# Reshaping a Nanobody Surface Against 3-Aminobutyryl-CoA Ammonia Lyase

The target was a bacterial 3-aminobutyryl-CoA ammonia lyase, an enzyme that removes ammonia from its coenzyme A-linked substrate. The sequence used may be one domain of it.

Target sequence: MTEAFLRVRVGSEDAHYGTIAAGAFVMQLFGDLATEITVRRDGDEGLLRAYESVEFLAPVRPGDFLECRARMIREGKTSRTFAAEAWKVVTTRQDLGESAADVLEEPVLVARAVGTTVVQAHLQRKTGAGAGSDRASS

The site was mostly β-strand, edged by loops. It mixed greasy residues (Phe5, Ile73, Trp87, Val89, Leu109) with arginines (Arg69, Arg71, Arg112) and glutamates (Glu3, Glu55, Glu67, Glu85, Glu105, Glu106). A binder therefore had to offer both hydrophobic surface and well-placed charge.

The binder was a nanobody, numbered here sequentially along its chain. It met the site with all three of its binding loops, CDR1 to CDR3.

Starting design: QVQLVESGGGLVRTGGSLRLSCAASGSNSFISAAKWYRQAPGLQREWIATIFPGFPDYYASSVEGRFTGSRENEETVYLYLNNLEPEDTAVYYCEVVIEGKTDNYWGQGTQVTVSS

Folding the sequences together gives this model.
């Protein structure tokens, strides 16, 4: 099963319009996960082709901690489709003080997406079950 | 359509154990997260665990150390309930997040009864 995971603290530079993190930041995290998936599957970083769905379900602010997960859910000859999720696990509590924060008991789903990367056949250095057809460039 | 079924409830004595099951059927869907809740009569529904198959899980403080999640396969998640106490008596529900779907899915619940 090809999977990828990252955990990040949201920085102030990732905010948009002051205190809310931009959706572009979350999409960057999903892009990083997609790259790891194609590295694991194919030995290549691939090229993100498209998203078929993206949902932003809850706000994210500087100082929040996210755990992001992705899994390859379909594959074709050159395409690798992944599903990705971002879950908030630590929240800032600026209502209680400038530096206040809580570890959330229940993680909160804040975004999810389905996207596709492409790895051209000549760049693929692995085959699923590890069959020995690793073709070096000639 | 995806349908969700919780099972594995029953009557046990204090200190006993049960294994709850949360199974998605009707498609080849991968459960990316299984959120477990419980509701005792007259009380509000309480979150108790979120199981992320293949990744670290999260537990409410009231059950941490006693309850443990695991994956049977891509479509089934278990919750092991250990060292059960009468206060654990409730209907247990599972809400799942399915990869590639836009909605979450809930089951009908499974009753757990812990006797003294």
């Amino acid at each position: 099963m090809t999977e990828a995971f990252l955990r990040v603290r949201v920085g102030s530079e990732d905010a948009h319009y002051g205190t809310i993190a931009a959706g572009a930041f979350v999409m960057q995290l999903f892009g990083d996960l997609a790259t790891e998936i194609t590295v694991r599957r194919d030995g290549d970083e691939g090229l993100l082709r498209a998203y078929e769905s993206v949902e932003f379900l809850a706000p994210v602010r500087p100082g929040d901690f996210l755990e992001c997960r992705a899994r390859m859910i379909r594959e074709g000859k050159t395409s690798r489709t992944f599903a990705a999720e971002a879950w908030k696990v630590v929240t800032t509590r600026q209502d209680l003080g400038e530096s206040a924060a809580d570890v959330l008991e229940e993680p909160v789903l804040v975004a999810r997406a389905v996207g596709t990367t492409v790895v051209q056949a000549h760049l693929q250095r692995k085959t699923g079950a590890g069959a020995g057809s690793d073709r070096a460039s000639s | 359509q995806v349908q969700l079924v919780e099972s594995g409830g029953g009557l046990v004595r204090t200190g006993g154990s049960l294994r709850l099951s949360c199974a998605a059927s009707g498609s080849n869907s991968f459960i990316s997260a299984a959120k477990w809740y419980r509701q005792a009569p007259g009380l509000q529904r309480e979150w108790i665990a979120t199981i992320f198959p293949g990744f670290p899980d999260y537990y409410a403080s009231s059950v941490e150390g006693r309850f443990t999640g695991s994956r049977e396969n891509e479509e089934t998640v278990y919750l092991y309930l250990n060292n059960l106490e009468p206060e654990d008596t409730a209907v247990y529900y599972c809400e799942v997040v399915i990869e590639g779907k836009t909605d979450n899915y809930w089951g009908q619940g499974t009753q757990v009864t812990v006797s003294s």

The structures and the effects described are all computed: each effect comes from a structure prediction model's interface score, and no experiment has confirmed any of them.

## Phe55 to Ile

This candidate changed one CDR2 residue. In the parent, the ring of Phe55 lay against Glu3, Phe5 and Arg69 of the target.

The likely effect of Phe55 to Ile was that predicted binding got much weaker. The model could not place Ile55 reliably, so there were no new contacts to read. Isoleucine is smaller and has no aromatic ring, which may have left this patch poorly filled. The parent was kept.

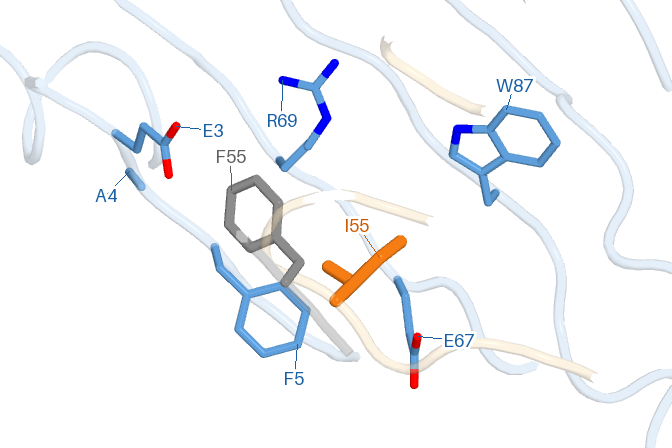
Phe55 to Ile, with the old side chain in gray, the new one in orange and target residues, including Glu3, Phe5 and Arg69, in blue. These views use one predicted model apiece and draw its polar contacts as dashes; the description keeps to bonds found in a majority of the models.

## Glu99 to Asp

Glu99, in CDR3, formed a salt bridge with the target's Arg71 and rested against Ile73 and Ala83.

It would seem, from the model, that Glu99 to Asp left affinity for the target higher. Asp99 kept all of those contacts, though its negative charge now sat close to the target's Glu85. The contacts alone do not explain the gain; the shorter acid may simply have fitted better. Asp99 was carried forward into the new parent.

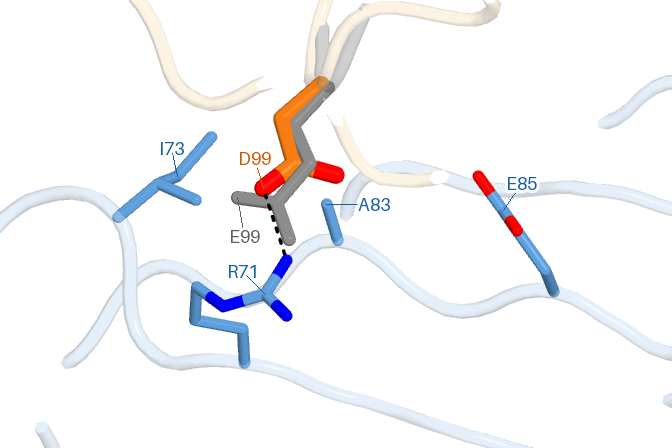
Glu99 to Asp, shown with target residues Arg71, Ile73, Ala83 and Glu85.

## Phe30 to Tyr with Tyr58 to Arg

Phe30, in CDR1, leaned on the target's Met1 and Arg71. Tyr58, in CDR2, hydrogen-bonded to Glu67 and sat against Val89 and Pro107.

All told, the double variant was predicted to bind the target far more weakly. Neither new side chain could be placed with confidence. An arginine near Glu67 looks reasonable on charge alone, so the contacts offered no explanation, and the two mutations could not be separated. The parent stayed.

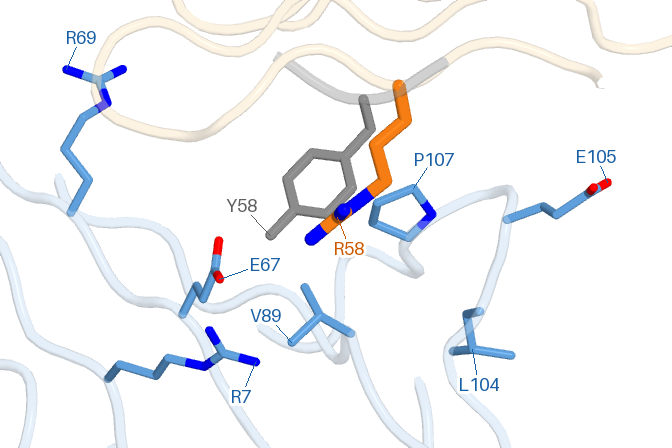
Tyr58 to Arg, shown with target residues including Glu67, Val89 and Pro107.

## Phe30 to Tyr, Tyr58 to Arg and Thr102 to Phe

This candidate repeated the previous pair and added a CDR3 mutation. Thr102 had only grazed the target's Glu55 and Arg112.

Binding to the target under this triple mutation was predicted to be severely impaired. Again, none of the three new residues had a trustworthy position. The result could not be assigned to any one of them, and the parent was unchanged.

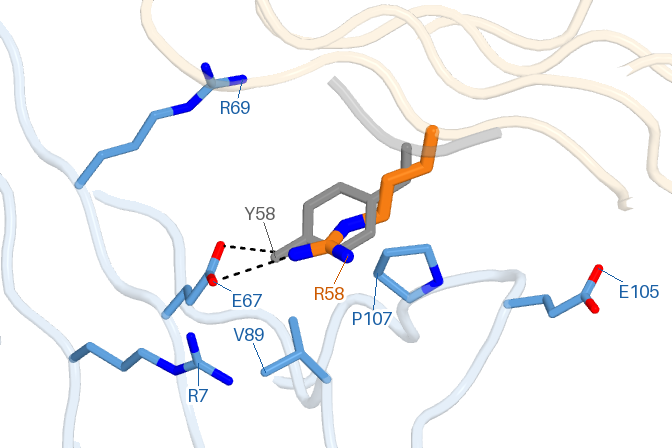
Tyr58 to Arg in the triple variant with Thr102 to Phe, shown with target residues including Glu67, Val89 and Pro107.

## Phe30 to Tyr, Pro53 to Ser and Tyr58 to Arg

The same pair returned, this time with a CDR2 mutation at Pro53, which had merely brushed the target's Arg71.

For this variant, the interface with the target was predicted to bind better. Tyr30 stayed on Arg71, Arg58 rested on Pro107 without the old bond to Glu67, and Ser53 lightly touched Glu3, Phe5 and Arg69. Nearby, Phe55 moved off Glu3 and onto Glu67 and Cys68. Only Pro53 to Ser separated this candidate from the failed pair, so serine appeared to be what made that pair workable, perhaps because it is small and polar. All three mutations entered the parent.

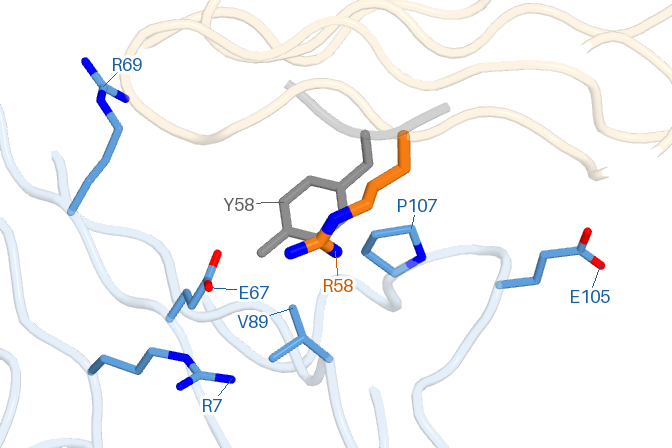
Tyr58 to Arg in the triple variant with Pro53 to Ser, shown with target residues including Glu67, Val89 and Pro107.

## Thr102 to Phe

Here the CDR3 mutation was tried alone. Thr102 now sat against the target's Glu55, and its backbone hydrogen-bonded to Arg112.

For Thr102 to Phe, predicted binding to the target was steady. Phe102 kept the backbone bond and spread over the target's Ser53, Val54, Glu55, Arg112 and Ala113. The contacts do not show why this larger surface brought no gain. The parent was retained.

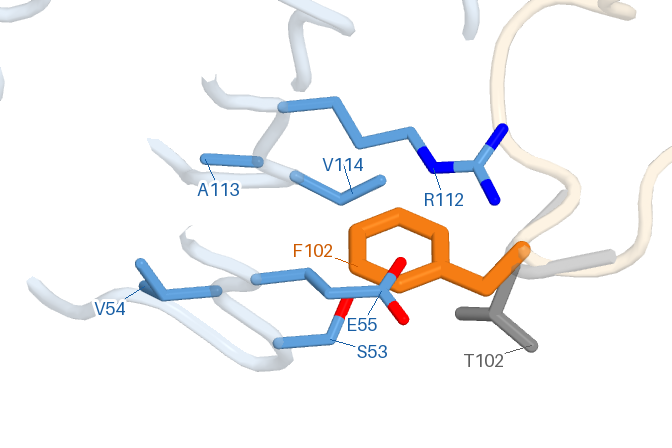
Thr102 to Phe, shown with target residues including Ser53, Glu55 and Arg112.

## Tyr30 to His, Gly54 to Pro and Thr102 to Glu

In the parent, Tyr30 lay on the target's Arg71, Gly54 just reached Phe5, and Thr102 kept its contacts with Glu55 and Arg112.

The likely effect of these three mutations was that predicted binding got much weaker. Pro54 gained a firmer hold on Phe5, but His30 and Glu102 made only glancing contact. Elsewhere, Val97 came away from Trp87 and Leu109, and Asp99 lost a salt bridge with Arg69. Those losses probably outweighed new hydrogen bonds from the binder's Ser32 and Ser53 to Arg69. No single mutation could be blamed, and the parent stood.

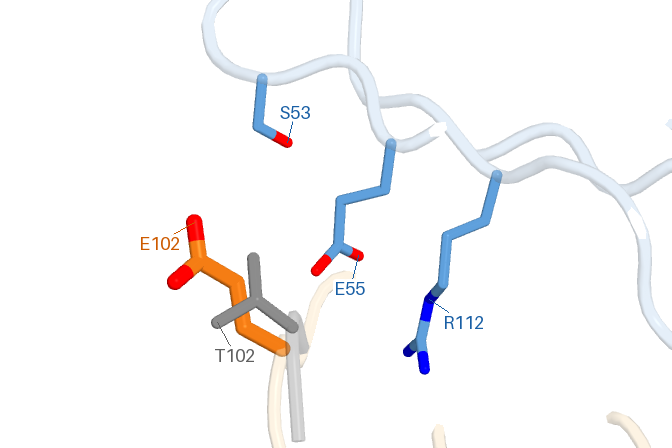
Thr102 to Glu, shown with target residues Ser53, Glu55 and Arg112.

## Gly54 to Val with Val97 to Leu

Gly54, in CDR2, barely met the target's Phe5. Val97, in CDR3, sat against Trp87 and Leu109.

It would seem, from the model, that this pair left affinity for the target higher. Val54 now covered Glu3, Phe5 and Arg69, while Leu97 added Arg112 to its earlier contacts. The binder's Ser53 also gained hydrogen bonds to Glu3 and Arg69. The larger hydrophobic side chains probably filled the surface better, though their shares could not be separated. Both were carried forward.

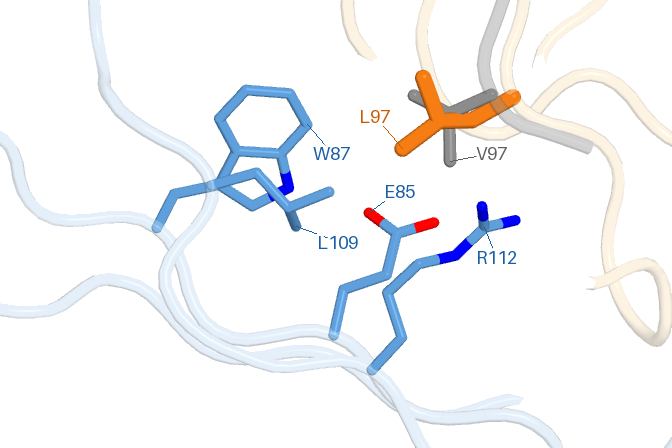
Val97 to Leu, shown with target residues Glu85, Trp87, Leu109 and Arg112.

## Tyr30 to Phe, Phe52 to Gly and Phe55 to Trp

Tyr30 hydrogen-bonded to the target's Glu3 and lay on Arg71. Phe52 covered Trp87 and Pro107, and Phe55 covered Glu67, Cys68, Arg69 and Trp87.

All told, this triple variant was predicted to bind the target far more weakly. No dependable positions emerged for the new residues. Glycine offers no side chain to replace a phenylalanine, which may have contributed, but the mutations were not tested apart. The parent remained.

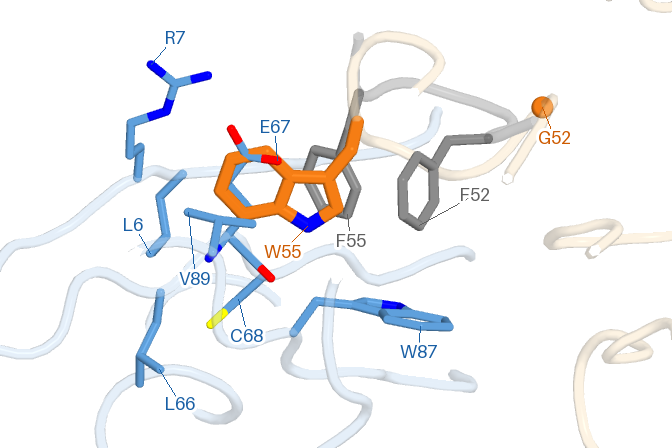
Phe55 to Trp and Phe52 to Gly, laid onto the earlier design's pose, with target residues including Glu67, Cys68 and Trp87.

## Arg58 to Lys with Asp99 to Glu

The side chain of Arg58 hydrogen-bonded to the backbone of the target's Leu104 and rested on Pro107. Asp99 held salt bridges with Arg69 and Arg71.

Binding to the target under this pair was predicted to be severely impaired. Lys58 kept Pro107 but lost the bond to Leu104, while Glu99 kept both salt bridges. Hydrogen bonds from Tyr30 and Ser53 to Glu3 also vanished. Fewer polar contacts may explain the drop, without showing which mutation mattered more. The parent was kept.

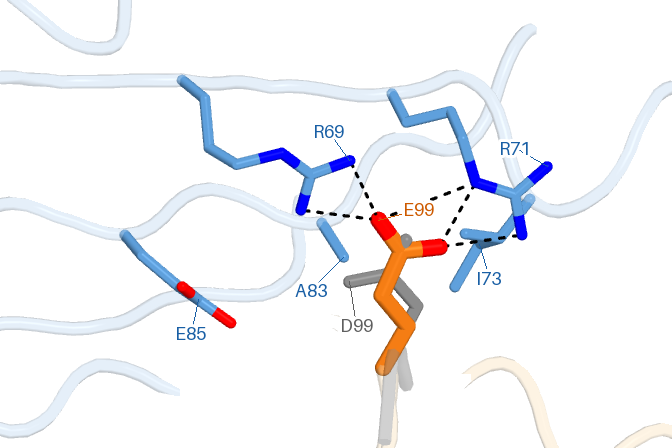
Asp99 to Glu, shown with target residues Arg69, Arg71, Ile73, Ala83 and Glu85.

## Phe52 to Gly with Ser53 to Lys

Phe52 covered the target's Trp87 and Pro107, and the neighboring Ser53 hydrogen-bonded to Glu3 and Arg69.

For this double variant, the interface with the target was predicted to bind much worse. The whole pose shifted. Gly52 held no lasting contact, Lys53 met Arg71 only through a backbone hydrogen bond, and Tyr30 lost both Glu3 and Arg71. Removing an aromatic side chain probably hurt, although lysine's part remained unknown. The parent did not change.

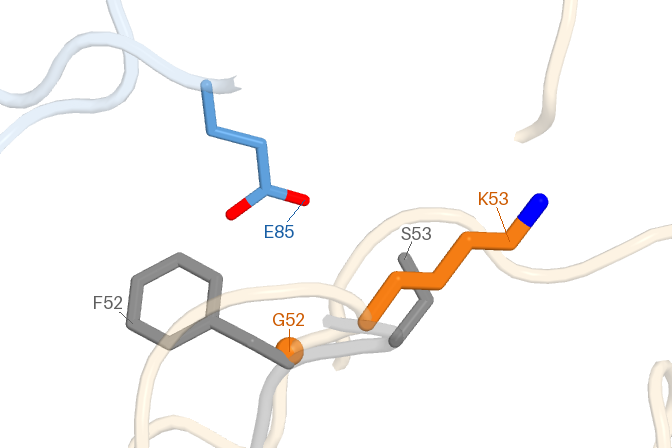
Ser53 to Lys and Phe52 to Gly, with the old binder laid onto the new pose and the target's Glu85 drawn.

## Ile98 to Glu

Ile98, in CDR3, hydrogen-bonded to the target's Arg112 through its backbone.

For Ile98 to Glu, predicted binding to the target was far lower. The model gave no reliable position for Glu98. A charged side chain had replaced a greasy one, which may not have been tolerated here, but the recorded contact did not explain the size of the loss. The parent stayed.

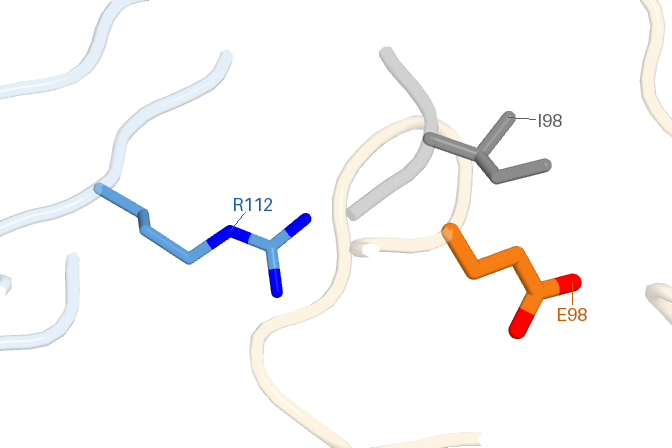
Ile98 to Glu, laid onto the earlier design's pose, with the target's Arg112.

## Phe52 to Val with Val54 to Thr

Phe52 lay on the target's Trp87 and Pro107, and Val54 on Glu3, Phe5 and Arg69.

The likely effect of this pair was that predicted binding got much weaker. Val52 kept Trp87 but lost Pro107, and Thr54 only skimmed its three former partners. A new salt bridge between Arg58 and Glu67 did not compensate. Reduced hydrophobic cover is a plausible reason, shared between the two mutations. The parent was retained.

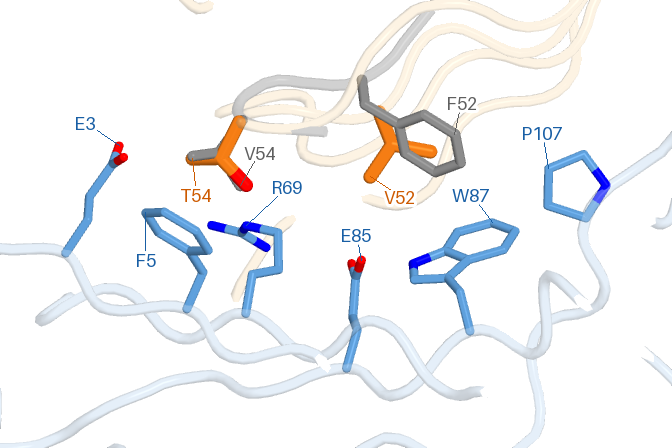
Val54 to Thr and Phe52 to Val, shown with target residues including Glu3, Phe5, Trp87 and Pro107.

## Asn104 to Ser

Asn104, in CDR3, hydrogen-bonded to the target's Arg112.

It would seem, from the model, that Asn104 to Ser left affinity for the target about where it was. Ser104 made no lasting contact, so the lost hydrogen bond had apparently contributed little. The parent was unchanged.

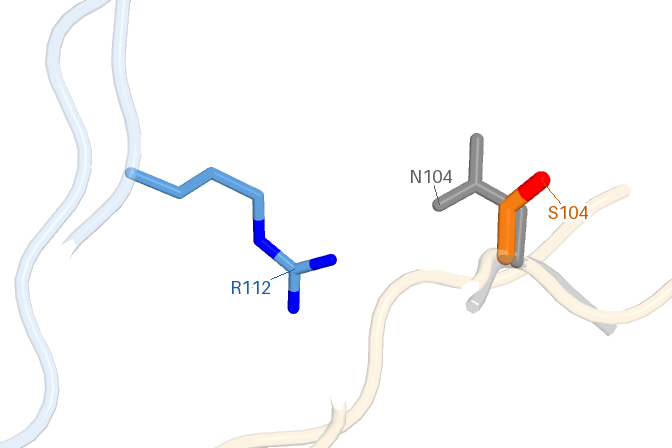
Asn104 to Ser, shown with the target's Arg112.

## Ser32 to Gln, Val54 to Asp and Asp103 to Trp

Ser32, in CDR1, hydrogen-bonded to the target's Glu85 and lay on Arg69. Val54 covered Glu3, Phe5 and Arg69, and Asp103 scarcely reached Arg112.

All told, this triple variant was predicted to bind the target far more weakly. None of the new residues could be positioned with confidence. Asp54 put a charge where a hydrophobic side chain had been, a possible cause, but the mutations were not separated. The parent stood.

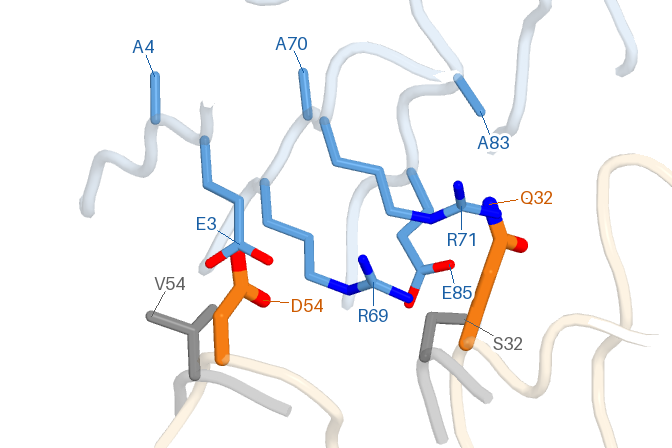
Val54 to Asp and Ser32 to Gln, shown with target residues including Glu3, Arg69 and Glu85.

## The best design

The best candidate overall was the one from Gly54 to Val with Val97 to Leu. It carried Tyr30, Ser53, Val54, Arg58, Leu97 and Asp99, and was predicted to bind far better than the starting design.

Final design: QVQLVESGGGLVRTGGSLRLSCAASGSNSYISAAKWYRQAPGLQREWIATIFSVFPDRYASSVEGRFTGSRENEETVYLYLNNLEPEDTAVYYCEVLIDGKTDNYWGQGTQVTVSS

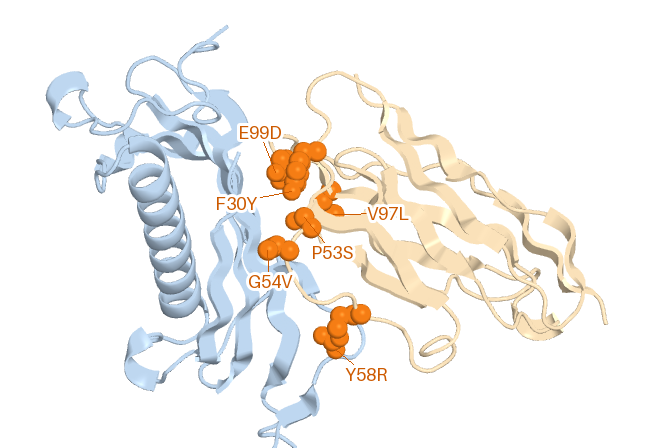
The whole final complex, target in pale blue and binder in pale orange, with side chains that differ from the start as orange spheres.

## What this target wants from a binder

The predictions favor a hydrophobic CDR2 centered on Phe52, Val54 and Phe55. Isoleucine at position 55 failed on its own. Every replacement of Phe52, and every alternative to Val54, also did badly, but always alongside other mutations. Between them, a small polar Ser53 suits the surface near the target's Glu3 and Arg69, and it appeared to make Tyr30 and Arg58 workable together.

In CDR3, the predictions favor an acid at position 99 to face Arg69 and Arg71. Aspartate beat glutamate in the one direct comparison; the reverse change also fared badly, though paired with Arg58 to Lys. Leu97 suits the greasy patch of Trp87 and Leu109, with its credit shared with Val54. Position 98 should keep isoleucine rather than take a charge.

Positions 102 and 104 look more forgiving: phenylalanine at 102 and serine at 104 each changed little. What the predictions advise against is trimming the CDR2 aromatics or placing a charge where a hydrophobic side chain already sits.